The target is a PIN domain-containing protein from Hyphomicrobiales, possibly a single domain of it: MSADCFIDANVLLYARQIESTPKVERAIAWLRLLAKTQRGCINLQVLNEMTHVLLRKRKDMSASEVFEAIDQLRPLGTTPISEGTAMLARQLRLITAYSWWDCLLLASAIELKCRYFLSEDMHDGHAIEGLTIINPFLHTADKILA

The starting binder is an antibody Fv: VH: EVQLVQSGAEVKKPGASVKVSCKASGYTFTAYFIYWVRQAPGQGLEWIGEIYPANGHKNFNEKFKSRATLTVDTSTSTAYLELSSLRSEDTAVYYCARHELDIYWGQGTLVTVSS VL: DIQMTQSPSSLSASVGDRVTITCKASQNVLMFVAWFQQKPGKAPKGLIRSASRLDSGVPSRFSGSGSGTDFTLTISSLQPEDFATYYCQQDISTVDTFGQGTKVEIK

Predicted complex (target, then binder):
């Protein structure tokens, strides 16, 4: 099985915070595990969302430093949003209460054949089209990836 | 107070096998990889492989893949390295390690292979 | 496999000196580089994880920086207890690799 665990931008942003908090350490631990087992993935929208947030909020980082940080994450995936993905997102928007941007990410995760979607902000445990949303701050990876 | 406590020194003949244990405490054993590293006398660190205790997923240095066996016992929070078909160049200190939060290394296990 | 190349292989320095050790990865390793200190006859000791995160109990004169392929360990003011061998390691790939080590000796 290839990468089956889609990672929301918020989880990646925790991993880049300077201060060491329990959530930061949890996010880093999930990322390392997903990389070493080759189960983690993202898409170009996640990279673009991270770029936007870092440029706006990290006054300590130059634009060049932000782009270097984003380049570090490219091995997790750079799949663009296709017309087919957008069409699936429309269907998800009709049957869920998630935002349009979240529906695009969910659609991309489904298209990439993911089993899990790691997000702090969505409904933990919600199952959609074979994809299960998991809050990585409420679960350790060992029970999901066992 | 994470601790990794390894089994004692071993003396082996060429062709034998050795099994080194690494008992973990102070954290959730199944949540993170345990990896194994060796250091021959006067040499640098050489990665052998790793195991994810929750599901037994393993990654190996290709040099050791045919001779190294990594296992865990989650009921005792213990990881094991078994190295078979020992040769004199396998004489080294063998370490277990974990990287999460803070980095922890076991105290090392000297394995001596002599004719 | 991702090669980790340290520079220099050895250096001589005096107490109070600023010491910089570099580690270059042959491929992108994100921020997943760790640094270790090892004294003769002892197990390695963790210093830095995730490129820049200082392990608990490690003096603040140690710092790490870098991203992607180029990483640096800095000791801002060398102390007598810092004479040791230092290793970098990437731990993001399915095959982890160490640098060859940098021996820091008293001048």

The site is largely helical. The antibody straddles the target's helix bearing Glu25, Ile28, Arg32, Leu33 and Lys36, with its heavy chain reaching toward Asp142 and its light chain toward Gln72. Binder residues carry the prefix H: (heavy) or L: (light), target residues have none, and numbering is sequential along each chain. Every structure and binding effect here is a computational prediction, not a measurement. Each candidate is built on and compared with the working design, the best so far.

Does H:Glu100Trp + L:Asp91Glu + L:Ile92Tyr favour or disfavour binding? It strongly disfavours predicted binding, and no reliable pose emerges. H:Glu100 in CDR-H3 and L:Asp91 in CDR-L3 both form salt bridges with Arg32, while L:Ile92 rests on Ala35. Removing one acid, lengthening the other and adding bulky rings may disrupt the fit around the arginine, but the effects cannot be separated.

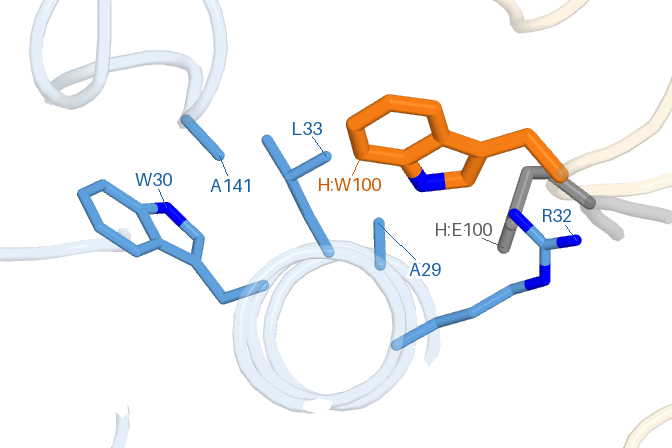
H:Glu100Trp near Ala29, Arg32 and Leu33, with the old side chain gray, the new one orange and target residues blue. In every panel, a dashed line is a polar contact in that particular model; the description keeps to bonds found in a majority of the models.

Suppose L:Asn28Glu + L:Ser50Asn is present. Does the antibody become a poorer binder? No, it is predicted to be a better one. In CDR-L2, L:Ser50 only grazes Ile28 and Arg32, whereas the longer asparagine hydrogen-bonds to Arg32. In CDR-L1, L:Glu28 stays against Gln72 but gives up the asparagine's bond to its backbone. The new bond to Arg32 is a plausible source of the gain, though neither mutation is tested alone. Both enter the working design.

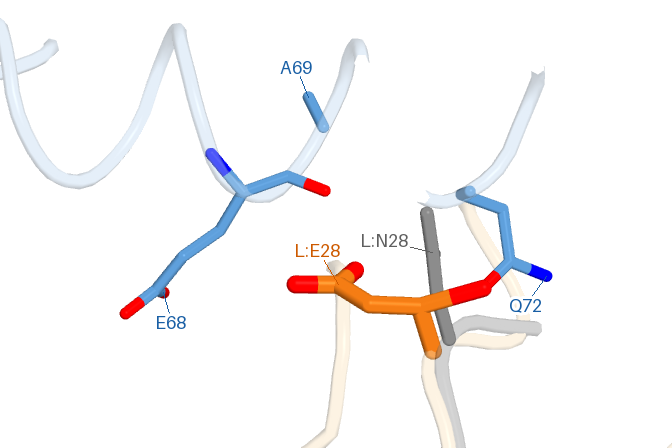
L:Asn28Glu near Glu68, Ala69 and Gln72, with the old binder laid onto the new pose.

With L:Asn50Val + L:Arg53Val, would the binder hold the target more firmly? No, much less firmly in the model. L:Val50 lies against Ile28 but cannot hydrogen-bond to Arg32, and L:Val53 leaves the interface, forfeiting the arginine's salt bridge with Glu25. Small hydrophobic groups seem poor partners for this charged stretch of helix.

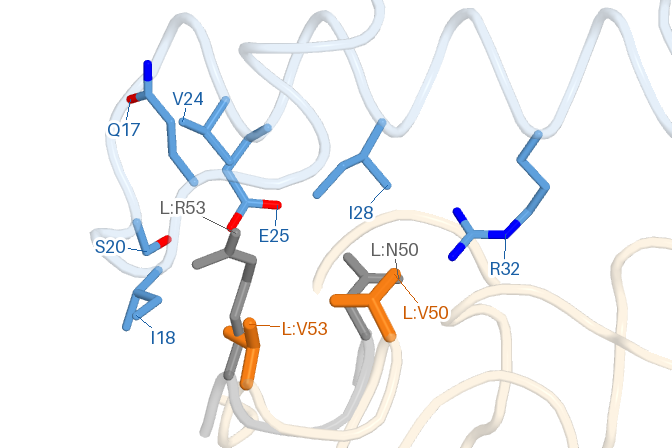
L:Asn50Val + L:Arg53Val near Glu25, Ile28 and Arg32.

Is binding helped or hindered by H:Phe33Gln + H:Tyr35Glu? The prediction is that it is badly hindered, with the pose left uncertain. In CDR-H1, H:Phe33 covers Leu33, Lys36 and Thr37, and H:Tyr35 lies against Lys36. An acid near a lysine looks attractive, but lysine also has a long hydrocarbon stem, and losing both rings probably removes valuable packing.

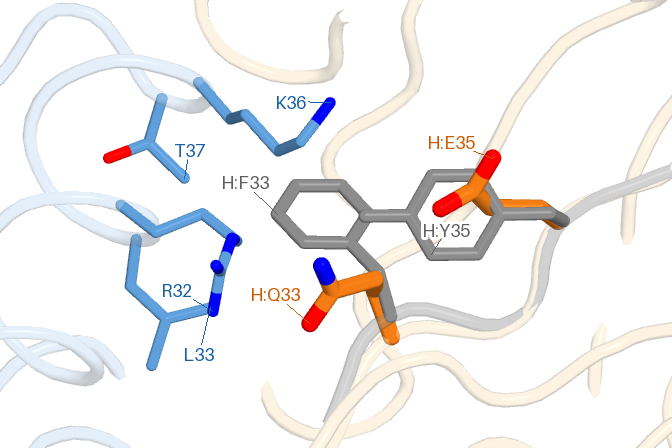
H:Phe33Gln + H:Tyr35Glu near Leu33, Lys36 and Thr37, with the variant laid onto the earlier design's pose.

Suppose the binder carries H:Tyr52Ile + H:His57Asp. Is it poorer for it? Yes, it is predicted to be far poorer, and the model cannot place it with confidence. In CDR-H2, H:Tyr52 packs against Leu33 and Asp142 and hydrogen-bonds to the latter's backbone, while H:His57 touches Thr37 and bonds to the Lys36 backbone. Isoleucine lacks tyrosine's reach and hydroxyl, and aspartate cannot normally donate a hydrogen bond, so either could be responsible.

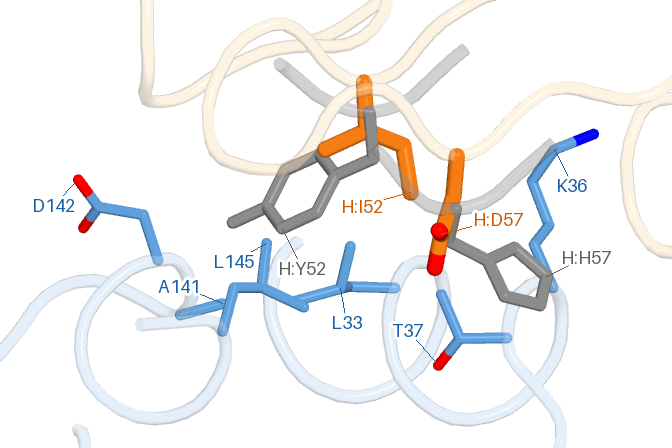
H:Tyr52Ile + H:His57Asp near Leu33, Lys36, Thr37 and Asp142.

Would H:Ala31Gly + H:Asn59Gly + L:Asp96Ser give a firmer hold? No, the computed hold is weaker. Trimming these side chains costs the H:Ala31 contact with Asp142, the H:Asn59 hydrogen bond to the Lys36 backbone and the L:Asp96 salt bridge with Lys36. The pose shifts, and new heavy-chain bonds to Arg32 apparently fail to compensate for looser ties to Lys36 and Asp142.

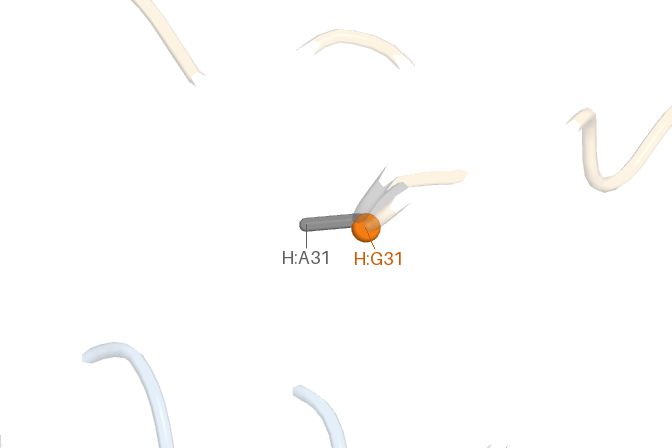
H:Ala31Gly, with the old binder laid onto the new pose and no target residue near enough to draw.

Does H:Glu50Arg favour or disfavour binding? It heavily disfavours modelled binding, leaving no dependable pose. H:Glu50 in CDR-H2 packs against Lys36 and forms a salt bridge with it. Arginine would put a larger, positive group beside that positive lysine. Since this mutation comes alone, the loss belongs to this position, with repulsion and crowding the likely causes.

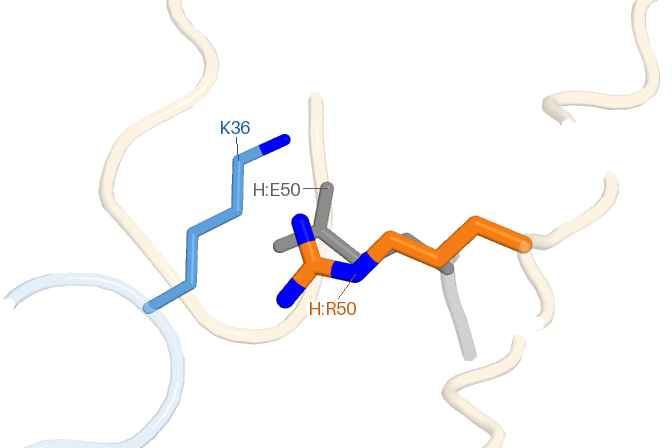
H:Glu50Arg beside Lys36.

Suppose L:Phe32His + L:Ile92Leu is introduced. Does binding suffer? Yes, severely, according to the prediction. In CDR-L1, histidine keeps phenylalanine's contacts with Ile28 and Arg32 but loses Leu31, while L:Leu92 touches Ala35 as isoleucine does. Heavy-chain contacts with Asp142 and Ala146 also disappear, although L:Glu28 gains a salt bridge with Arg16. A smaller, more polar ring may suit this hydrophobic patch less well, but the contacts hardly explain so large a loss.

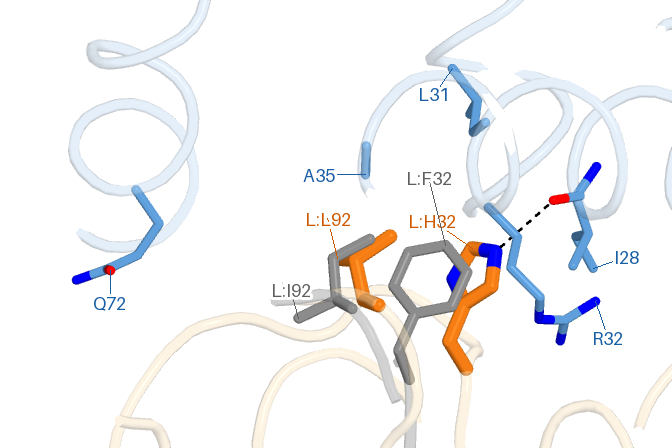
L:Phe32His + L:Ile92Leu near Ile28, Leu31, Arg32 and Ala35.

Would the binder grip more tightly with H:Ala31Leu + H:Asn59Val? No, its predicted grip is far weaker, and its placement becomes doubtful. H:Ala31 sits against Asp142, where leucine may be too bulky. Valine's side chain cannot reproduce the hydrogen bond from H:Asn59 to the Lys36 backbone. Both candidates that remove this asparagine fare poorly, but each also changes H:Ala31.

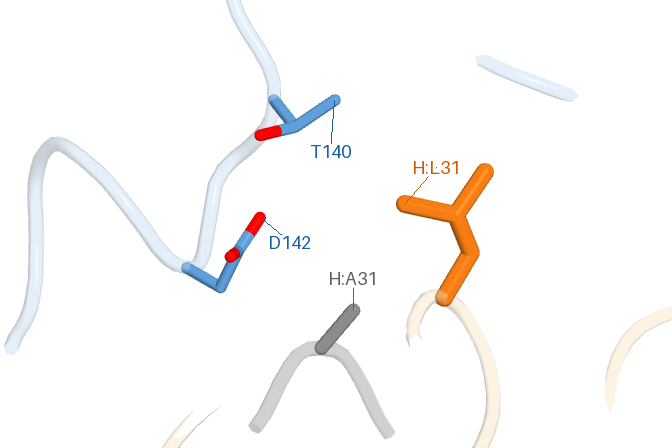
H:Ala31Leu near Thr140 and Asp142.

Does L:Arg53Lys work for or against binding? Neither, as predicted binding is about the same. Lysine keeps the salt bridge with Glu25, which suggests that a long, positive side chain is enough here. The working design retains arginine.

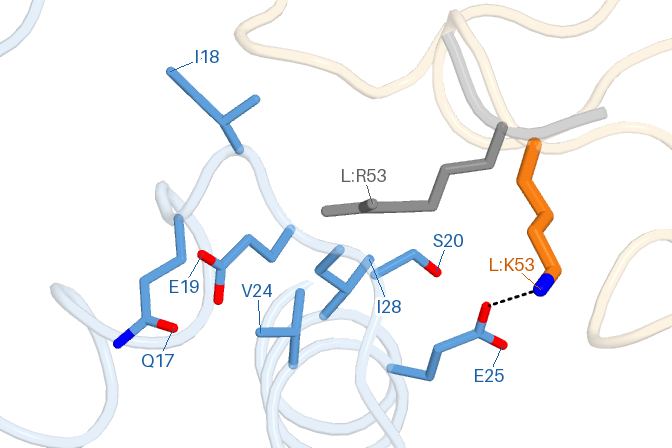
L:Arg53Lys near Gln17, Ser20, Glu25 and Ile28.

Suppose H:Tyr52Trp is present. Is the result a poorer binder? No, a better one is predicted. Tryptophan keeps the packing on Leu33 and Asp142 and extends it to Thr37, Ala141 and Leu145. Tyrosine's hydrogen bond to the Asp142 backbone is lost, as is the one from H:Asn55 to the Leu145 backbone. Broader coverage of this largely hydrophobic surface appears to outweigh both, and the mutation joins the working design.

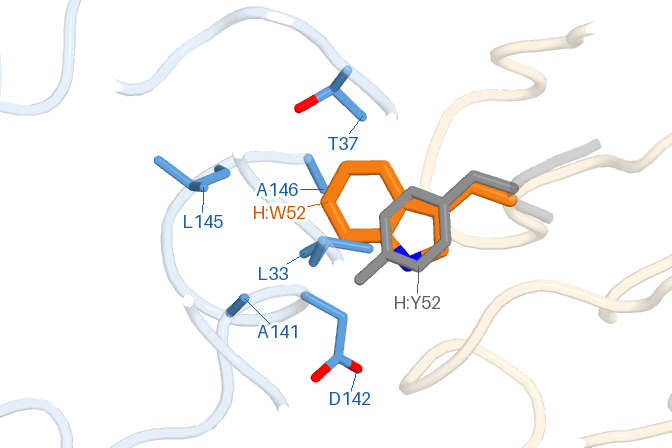
H:Tyr52Trp near Leu33, Thr37, Ala141, Asp142 and Leu145.

If L:Asp91Asn is chosen, does the binder hold on more firmly? No, about as firmly as before in the model. Aspartate forms a salt bridge with Arg32 and also contacts Lys36, whereas asparagine hydrogen-bonds to Arg32 through both side chain and backbone. The charge seems dispensable, perhaps because H:Glu100 still pairs with the arginine. The working design is unchanged.

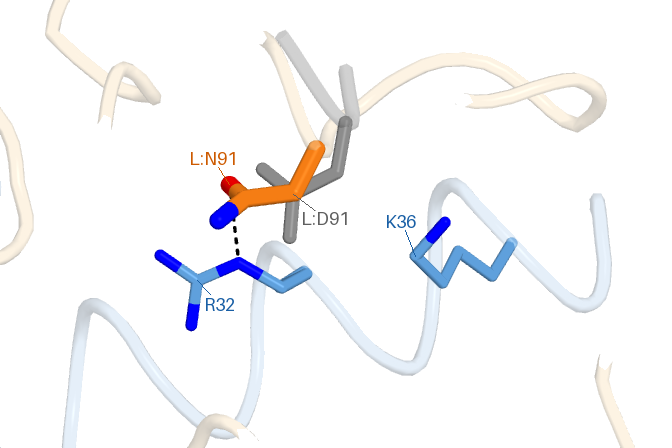
L:Asp91Asn near Arg32 and Lys36.

Does H:Asn55Leu + L:Asp91Asn favour or disfavour binding? It disfavours predicted binding. L:Asn91 again bonds to Arg32, and since it is neutral alone, suspicion falls on H:Leu55 in CDR-H2. Leucine touches Ala146 just as asparagine does, so the contacts offer little explanation. A polar side chain may simply suit this spot by the end of the target chain.

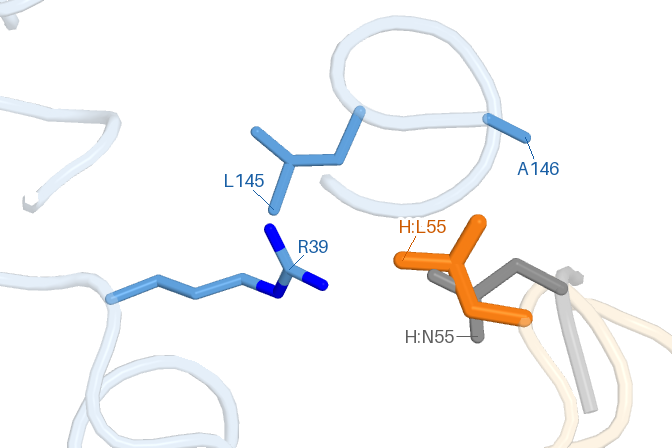
H:Asn55Leu near Arg39, Leu145 and Ala146.

Suppose the binder has H:Ala31Val + H:Glu100Asp. Does it bind more poorly? No, it is expected to be about as good as before. Valine packs against Thr140 and Asp142, where alanine now makes only glancing contact. The shorter acid loses its hold on Ala29 but keeps the salt bridge with Arg32. Both changes appear tolerable, though a gain could be masking a loss, and neither is kept.

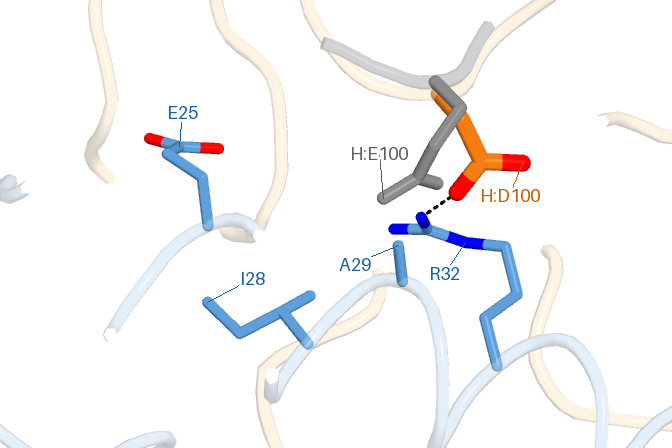
H:Glu100Asp near Ile28, Ala29 and Arg32.

Would L:Glu28Asn + L:Leu30Ile + L:Asp91Asn make the hold firmer? Yes, the modelled hold is firmer. Returning to L:Asn28 restores the hydrogen bond to the Gln72 backbone, L:Ile30 touches Leu73 as well as Gln72, and the framework residue L:Ser67 gains a bond to Gln72. L:Asn91 bonds to Arg32 as before. Because it is neutral alone, a better CDR-L1 fit around Gln72 is the likelier explanation. All three mutations are carried forward.

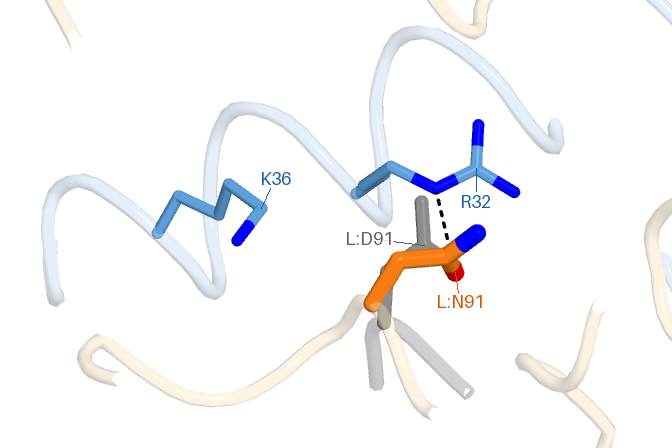
L:Asp91Asn beside Arg32 and Lys36.

Is H:Thr30Tyr + H:Trp52Ser + L:Ile92Phe good or bad for binding? It is very bad for predicted binding, and no convincing pose is found. Serine cannot replace tryptophan's spread over Leu33, Ala141, Asp142 and Leu145. Larger rings also replace H:Thr30, which hydrogen-bonds to Asp142, and L:Ile92 on Ala35. The loss fits a need for a large aromatic at H:52, though crowding at the other positions may contribute.

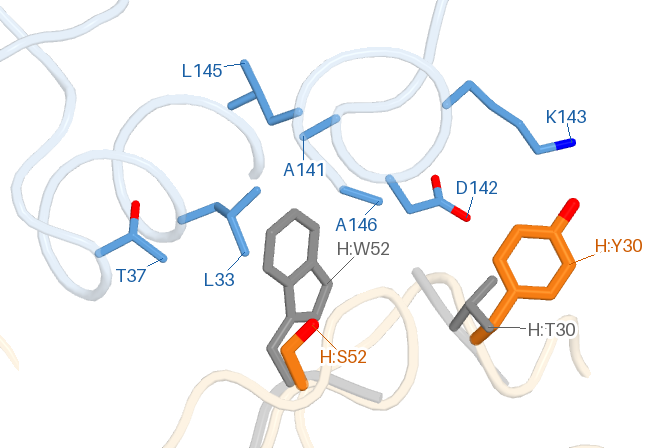
H:Trp52Ser + H:Thr30Tyr near Leu33, Asp142 and Leu145, with the variant laid onto the earlier design's pose.

Suppose H:His99Tyr + L:Met31Phe is present. Does this make a poorer binder? No, the prediction is a better one. In CDR-L1, phenylalanine keeps methionine's contact with Ala15 and adds Ile28, while L:Arg53 gains hydrogen bonds to Ser20 and the Ala15 backbone. Neither residue at H:99 in CDR-H3 touches the target steadily. The added hydrophobic packing is a plausible cause, but an indirect effect of the tyrosine cannot be excluded. Both mutations are kept.

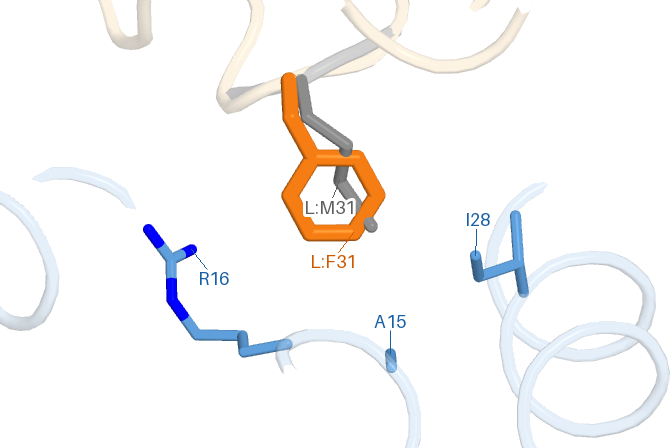
L:Met31Phe near Ala15, Arg16 and Ile28.

This candidate is the best overall, with a confidently modelled interface and far better predicted binding than the start. It carries H:Tyr52Trp + H:His99Tyr + L:Leu30Ile + L:Met31Phe + L:Ser50Asn + L:Asp91Asn.

Its sequence is: VH: EVQLVQSGAEVKKPGASVKVSCKASGYTFTAYFIYWVRQAPGQGLEWIGEIWPANGHKNFNEKFKSRATLTVDTSTSTAYLELSSLRSEDTAVYYCARYELDIYWGQGTLVTVSS VL: DIQMTQSPSSLSASVGDRVTITCKASQNVIFFVAWFQQKPGKAPKGLIRNASRLDSGVPSRFSGSGSGTDFTLTISSLQPEDFATYYCQQNISTVDTFGQGTKVEIK

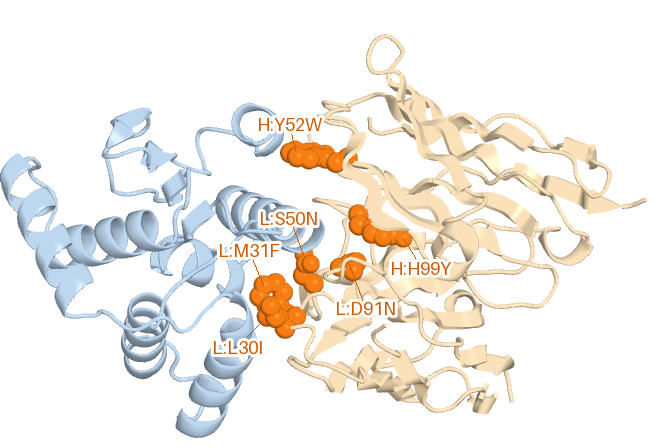
The whole final complex, with the target pale blue, the binder pale orange and side chains that differ from the start as orange spheres.

The predictions favour a binder that meets the target's Lys36 and Arg32 with acids and hydrogen-bonding groups. Lys36 is paired with H:Glu50 and L:Asp96, flanked by H:Phe33 and H:Tyr35, and held at its backbone by H:Asn59. Arg32 is served by an acid at H:100, asparagine at L:50, and asparagine or aspartate at L:91. Glu25 suits a positive neighbour, and either arginine or lysine serves at L:53.

Around these charges, the predictions favour aromatic packing: tryptophan at H:52 over Leu33, Ala141 and Leu145, and phenylalanines at L:31 and L:32 by Ile28 and Arg32. Toward the edges, the best design has H:Thr30 on Asp142, H:Asn55 on Ala146, and L:Asn28 and L:Ile30 on Gln72.

The clearest thing to avoid is arginine at H:50, facing Lys36. The predictions also weigh against shrinking the interface aromatics, replacing polar contacts with hydrophobic or very small side chains, and putting rings at L:92, although these warnings rest on mutations made in combination.